User: What chemical problem does this site on a PaaI family thioesterase from Myxococcota pose for a binder?

Reply: It combines an exposed strand, whose backbone offers hydrogen bonds, with a largely nonpolar helical surface bordered by acidic side chains. A binder has to cover the greasy parts without leaving polar groups buried and unpaired.

User: We begin with a 71-residue minibinder.

Target: MWIEDMQPKMSLFRLPYSAKLVGNPDTGVLHGGAITALLDGASGAAVFASLEEFVPIATLDLRIDYLRPAEPNRDVLARAHCYKMARNVAFTRAVAYHDDESNPIAHSVGTFMISTKTGSIK

Starting design: GLREAVEEFVEYVKARDRPEGERLRPALERAMENLQEVAPGVYRQRVPLSAVGSLPFQAAAFVFQLAKELN

The predicted pose of the binder on its target:
């Protein structure tokens, strides 16, 4: 997958369609775990983009609503936002979509641990 | 450029926490190899799905962010 943008509190990722990621070979529909990994990656990057220093972060919770299957032979985009930053915890939301964020494949809400020596924040 | 900025970061980390700086170097070098300039000043960073939540993932995010800031 590709990082295509990172800004403070925001990221944009692309997951290229690949036959190796297919969950149902009869339909060509991507494995749900690929969408999970995409949303987790984009959400973590949005948190990382908000930090002033290179510190470890870790997913504490990621809840995903799958709204419709990803279309075969189409790339999946994920846009994530870090909408709240506390000292050691960050909160995110993200959407997975093909070409229109208002017509999502899935969306997520996440919580991330920020490992800091002094609780540094951008 | 980018390679010089990454080297400065590694030396900065080493000056404060030496073993950490050398652990980061291979991941940062790989991240630079997986960075593409798709148009002048426009980048994309390749990251394996299996790397999510790991040091290689964070190194890739850092290199992408640094490349964007330098332009």

How does it sit?

Reply: Its second strand pairs with the target's M1 and I3, while its third helix lies across the target's M6, G41, F48 and F54. All structures and outcomes here are predictions from a model, so real binding may differ. Each design is compared with the parent, the best design up to that point.

User: The binder's R44, on the second strand, rests against the target's W2. What does R44Q do?

Reply: Computed binding goes down. Glutamine keeps the W2 contact and hydrogen-bonds to the target's E4, while binder F57 reaches the target's A45. These gains don't explain the decline, though losing a positive charge near E4 might.

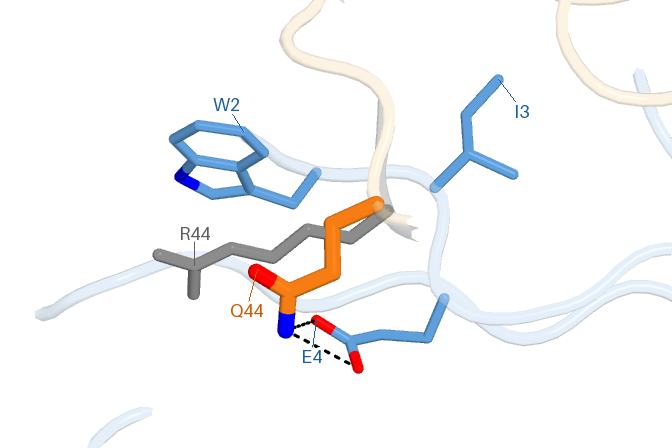
R44Q beside the target's W2, I3 and E4, with the old side chain gray, the new one orange and target residues blue. In every panel, a dashed line is a polar contact in that particular model; the description keeps to bonds found in a majority of the models.

User: What about F57L/A60M/F64N in the third helix? F57 contacts the target's F13 and G41, A60 grazes its I3, and F64 covers its I3 through M6.

Reply: The design underperforms badly in silico, with no reliable placement on the target. Removing two aromatic rings could strip away much of the packing, but no single edit can be blamed.

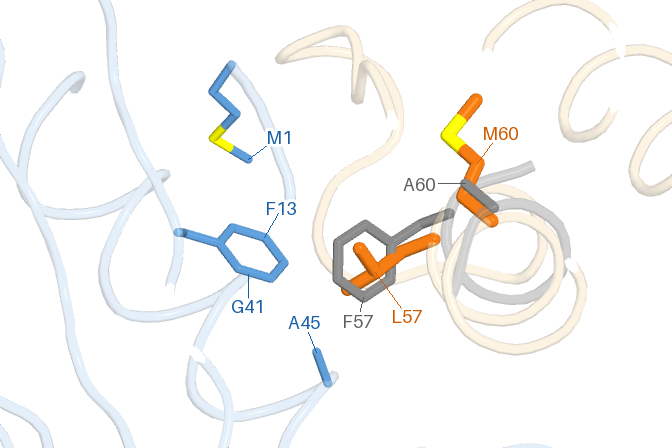
F57L and A60M, with the target's M1, F13, G41 and A45.

User: Binder R46, on the second strand, also lies against the target's W2. How does R46S fare?

Reply: It underperforms in silico. Serine still touches W2, but binder Q58 loses its hydrogen bond to the target's V55 backbone. A long arginine may cover the indole ring better.

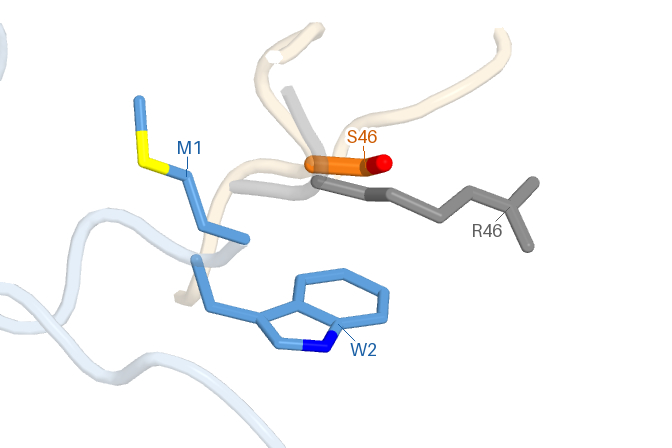
R46S near the target's M1 and W2.

User: And A60R, where the binder's alanine only brushes the target's I3?

Reply: Computed binding falls steeply, and the model cannot settle on a pose. Perhaps this helix position lacks room for a long, charged side chain.

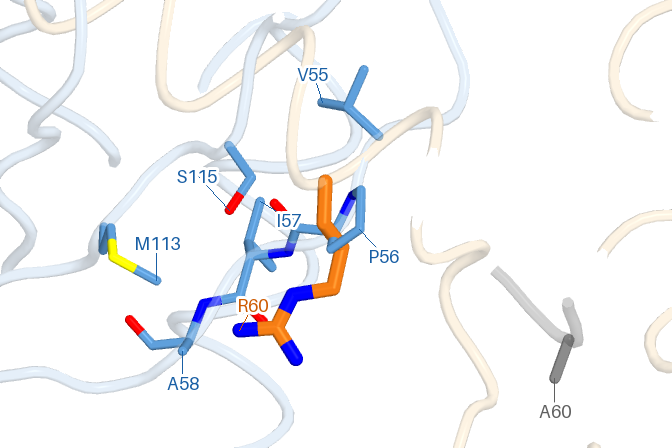
A60R laid onto the parent's pose, with the target's V55, P56, I57, A58, M113 and S115.

User: Q58, in the third helix, touches the target's F54 and hydrogen-bonds to its V55 backbone. What happens with Q58Y?

Reply: Computed binding goes up, making this the new parent. Tyrosine gives up that hydrogen bond but nestles against the target's G44, F48, F54 and I57. Its broad ring probably suits this nonpolar patch better than an amide does. Binder V13, E20 and L24 also pick up the target's I121.

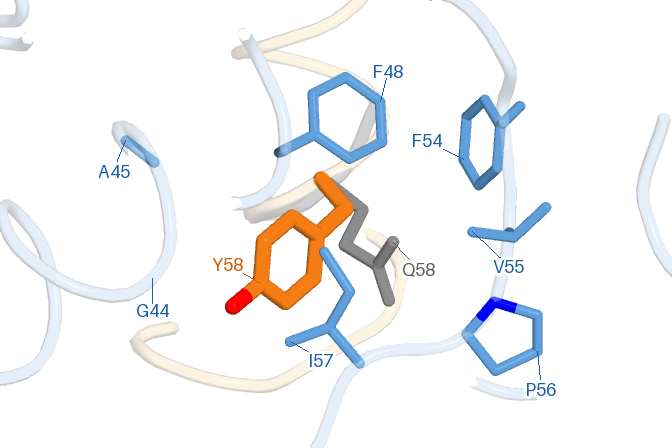
Q58Y among the target's G44, A45, F48, F54, V55, P56 and I57.

User: L28, in the binder's second helix, has no consistent contact with the target. What does L28D do?

Reply: It causes a large drop in computed binding and leaves the pose uncertain. No lost contact accounts for this. Leucine may support the binder's own core, where aspartate would be costly.

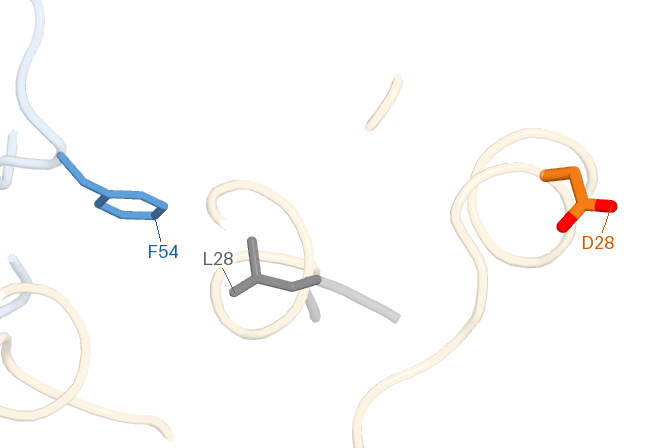
L28D laid onto the parent's pose, with the target's F54.

User: Take M32L/Q36E/A61V. M32 in the second helix has no lasting target contact, Q36 in the first strand skims the target's W2, and A61 in the third helix sits against its M6 and F48.

Reply: This design falls far below the parent in silico, and no dependable complex emerges. Branched valine might crowd the space alanine occupies, although the other edits could contribute.

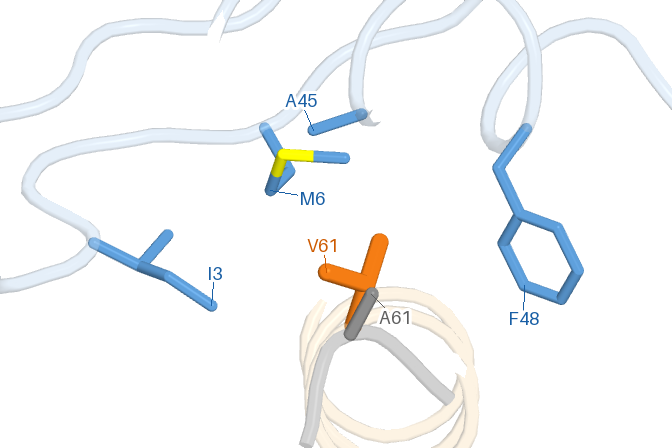
A61V, with the target's I3, M6, A45 and F48.

User: In the parent, binder F57 meets the target's M1, F13 and G41. What comes of F57E?

Reply: Computed binding goes down sharply, without a trustworthy pose. Pressing a carboxylate against those nonpolar residues would likely cost it its water without supplying a partner.

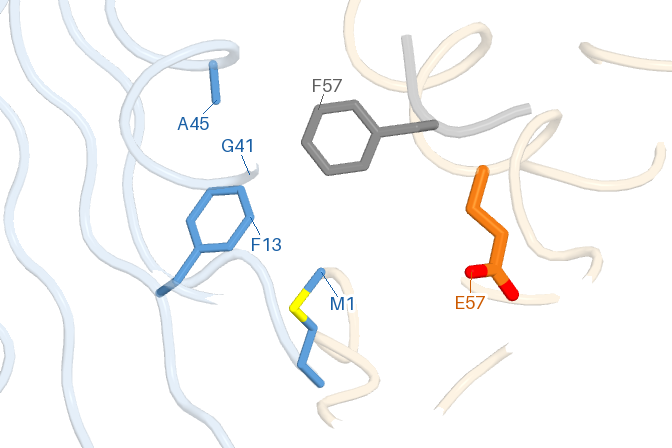
F57E laid onto the parent's pose, with the target's M1, F13, G41 and A45.

User: P48, in the loop after the binder's second strand, makes glancing contact with the target's M1. How about P48I?

Reply: It underperforms by a wide margin in silico, and its placement is unresolved. Proline's restricted backbone may shape the loop that presents binder L49 and V52 to the target.

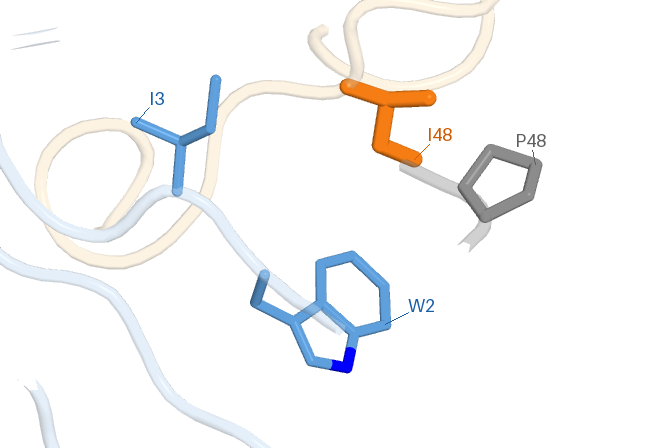
P48I laid onto the parent's pose, with the target's W2 and I3.

User: What does V52D/F57L/Y58Q give? Loop residue V52 rests on the target's D40 and G41, F57 on its M1, F13 and G41, and Y58 on its G44, F48, F54 and I57.

Reply: Much lower computed binding. D52 makes no stable contact, possibly repelled by the target's D40. L57 keeps F13 and G41 and adds G44 and F48, but loses M1. Q58 regains the V55 backbone bond while leaving G44 and I57. Undoing the tyrosine probably explains part of the loss.

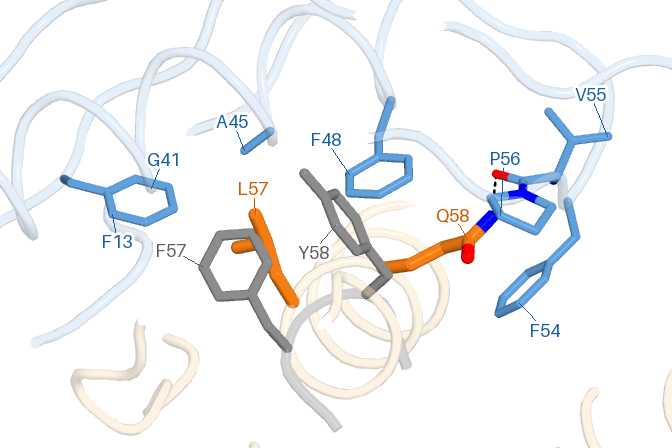
Y58Q and F57L, with the target's F13, G41, A45, F48, F54, V55 and P56.

User: Consider E20R/F57L/Q65N. E20 in the second helix touches the target's S120 and I121, F57 is as before, and Q65 in the third helix meets its M6, F48 and A49.

Reply: Computed binding drops heavily, and the model finds no convincing pose. F57L recurs in designs that do poorly, which hints that the ring matters, but leucine is never tested alone.

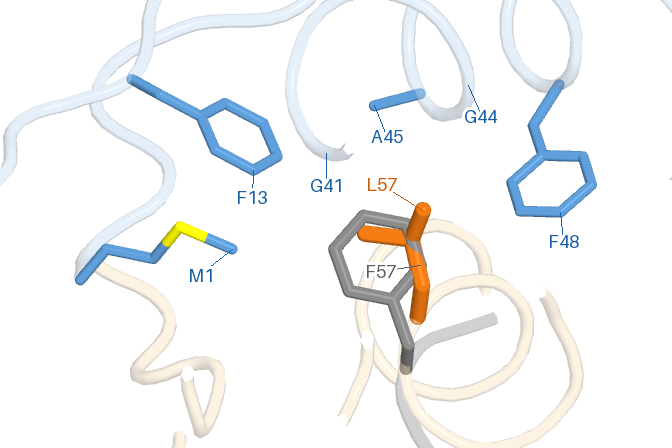
F57L, with the target's M1, F13, G41, G44, A45 and F48.

User: Q45, on the binder's second strand, pairs backbone to backbone with the target's I3 and also leans on it. What does Q45L change?

Reply: The design outperforms the parent in silico and replaces it. The backbone pairing persists, and binder R18 gains a hydrogen bond to the target's F54 backbone, while the packing of position 45 on I3 and the contacts with the target's I121 disappear. That offers no clear explanation; leucine may stabilize the binder's strand.

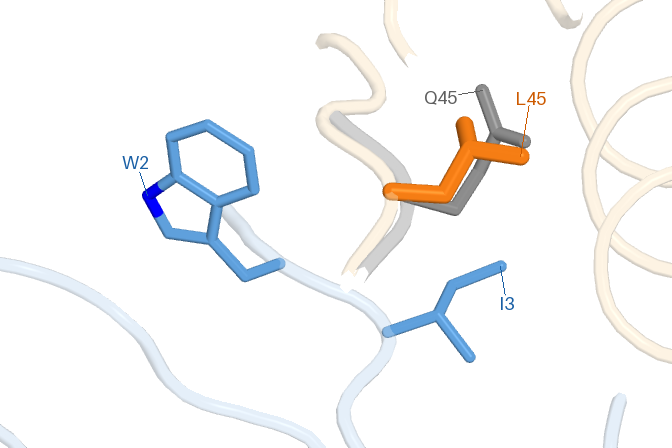
Q45L beside the target's W2 and I3.

User: And R46V/A61F/K68E? R46 lies on the target's W2, and A61 on its M6 and F48. K68, late in the third helix, forms a salt bridge with the target's D5 and a hydrogen bond to its M6 backbone.

Reply: It underperforms severely in silico, with no credible pose. Glutamate could repel D5 and phenylalanine could overfill the alanine site, but the three effects can't be separated.

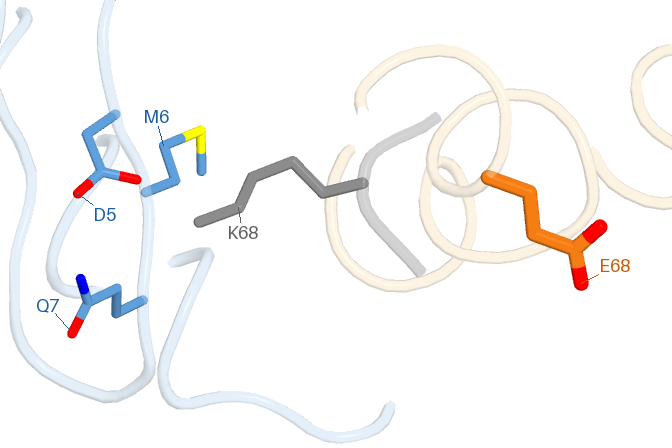
K68E laid onto the parent's pose, with the target's D5, M6 and Q7.

User: What if that arginine against the target's W2 is changed alone, as R46P?

Reply: Computed binding goes down. Proline still contacts W2 and binder L45 now packs against the target's I3, but binder R18 loses its hydrogen bond. As with serine, a short side chain may cover tryptophan less well, and proline also fits strands poorly.

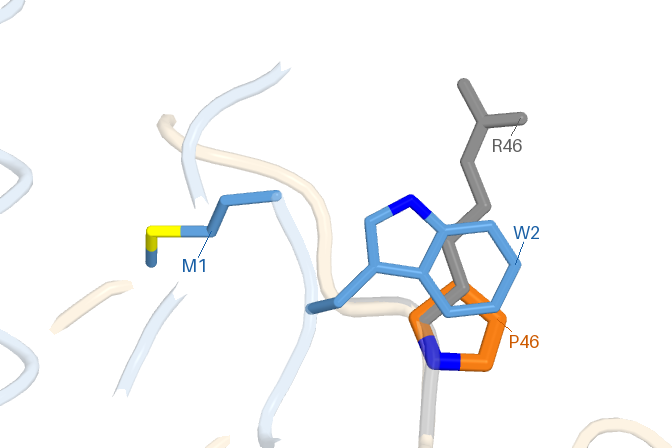
R46P near the target's M1 and W2.

User: How does L49E/V52S/Y58H do? Loop residue L49 contacts the target's M1, L15, L21, A34 and A37, V52 its D40 and G41, and Y58 its G44, F48 and I57.

Reply: It underperforms greatly in silico, and no pose is well supported. All three edits make the binder more polar against a mostly nonpolar surface, which plausibly explains their joint cost.

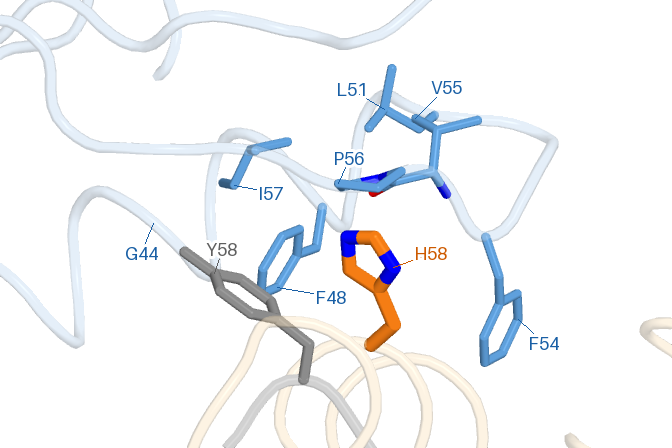
Y58H, with the target's G44, F48, L51, F54, V55, P56 and I57.

User: Now Y43M/Q65F/K68T. Y43 on the second strand grazes the target's I3 and E4, Q65 meets its M6, F48 and A49, and K68 bonds to its D5 and M6.

Reply: There is a large fall in computed binding. M43 stays marginal, F65 only brushes A49, T68 loses steady contact, and binder R18's hydrogen bond goes. The end of the third helix seems to lose its hold, with threonine unable to replace lysine's reach or charge.

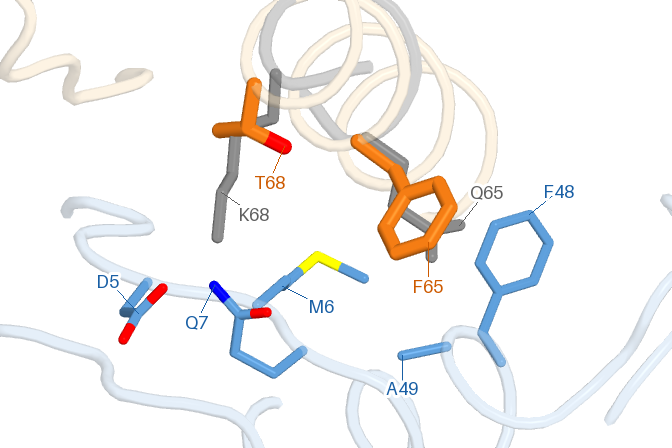
Q65F and K68T, with the target's D5, M6, Q7, F48 and A49.

User: What about F9E/V47F/F64Y? F9 in the first helix touches the target's F54, strand residue V47 pairs with and packs against its M1, and F64 covers its I3 through M6.

Reply: Computed binding goes far down. E9 leaves F54. F47 keeps the pairing and reaches the target's I3 and F13, while Y64 hydrogen-bonds to its E4 backbone. Meanwhile, binder L49 loses the target's L15, and Y58 loses its G44. The new charge or the bulk at 47 may outweigh the added contacts.

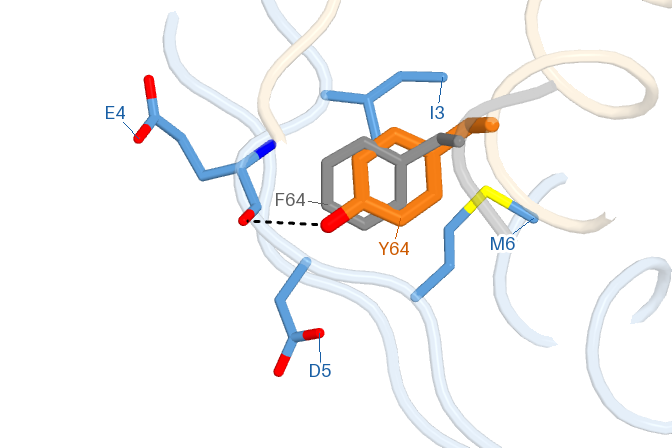
F64Y, with the target's I3, E4, D5 and M6.

User: And E20L/F62K/F64Y? E20 now just skims the target's F54, F62 in the third helix lies on its F48 and F54, and F64 again covers its I3 through M6.

Reply: This one outperforms in silico and becomes the parent. L20 has no regular target contact, K62 keeps F48, and Y64 again bonds to the E4 backbone while packing on I3, D5 and M6. Binder Y12 gains a hydrogen bond to the target's E53 and Y58 regains its F54, though R18's bond is lost. Tyrosine's hydroxyl may help, but F64Y also appears in the preceding design, and no edit here is isolated.

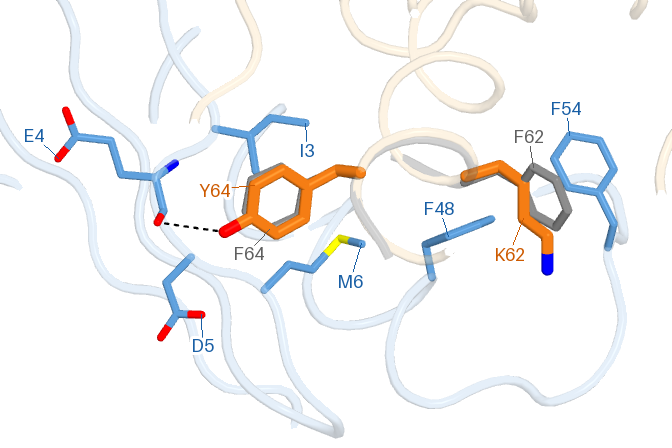
F64Y and F62K, with the target's I3, E4, D5, M6, F48 and F54.

User: What does L45T/R46K/L49N do? L45 pairs with the target's I3, R46 rests on its W2, and L49 contacts its M1, L15, A34 and A37.

Reply: Computed binding goes down a long way, and the binder shifts. T45 loses the backbone pairing and only grazes M1 and W2, K46 has no stable contact, and N49 scarcely reaches M1. Binder V52 and F57 lose target contacts too. Weakening strand and loop together probably lets the interface slip.

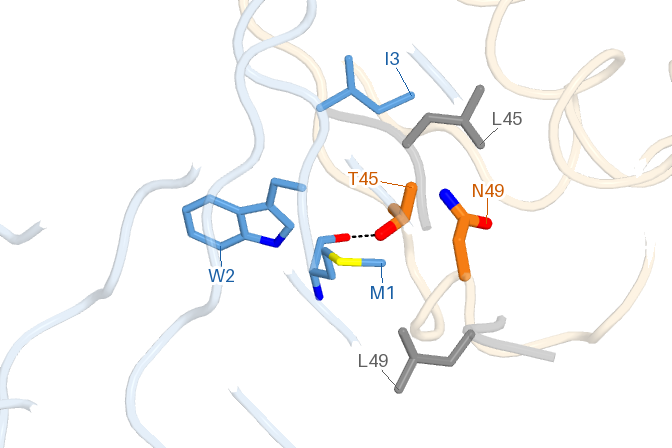
L49N and L45T, with the parent laid onto the new pose beside the target's M1, W2 and I3.

User: Which design is best overall?

Reply: The one carrying E20L/Q45L/Q58Y/F62K/F64Y. It far outperforms the starting design in silico, and its interface is predicted with confidence.

Final design: GLREAVEEFVEYVKARDRPLGERLRPALERAMENLQEVAPGVYRLRVPLSAVGSLPFYAAAKVYQLAKELN

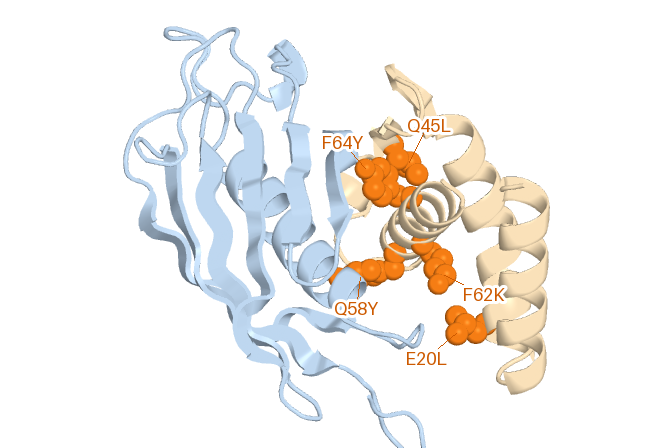
The whole final complex, with the target pale blue, the binder pale orange and side chains that differ from the start as orange spheres.

User: So what does this target want from a binder?

Reply: The predictions favor a strand that pairs with the target's M1 and I3 through binder positions 47 and 45, with leucine at 45 and arginines at 44 and 46 against the target's W2. They also favor nonpolar packing on the helical surface: binder F57 against the target's F13 and G41, and Y58 against its G44, F48, F54 and I57.

Evidence from combined edits is less certain. It supports nonpolar L49 and V52 in the binder's loop, a small residue at 61, an aromatic at 64 over the target's I3 through M6, and lysine at 68 for its D5.

The predictions disfavor charge at binder positions 28, 57 and 60, short replacements for R46, and exchanging P48 for isoleucine. Even residues that hardly touch the target appear to matter, probably because they shape the binder or leave it room to dock.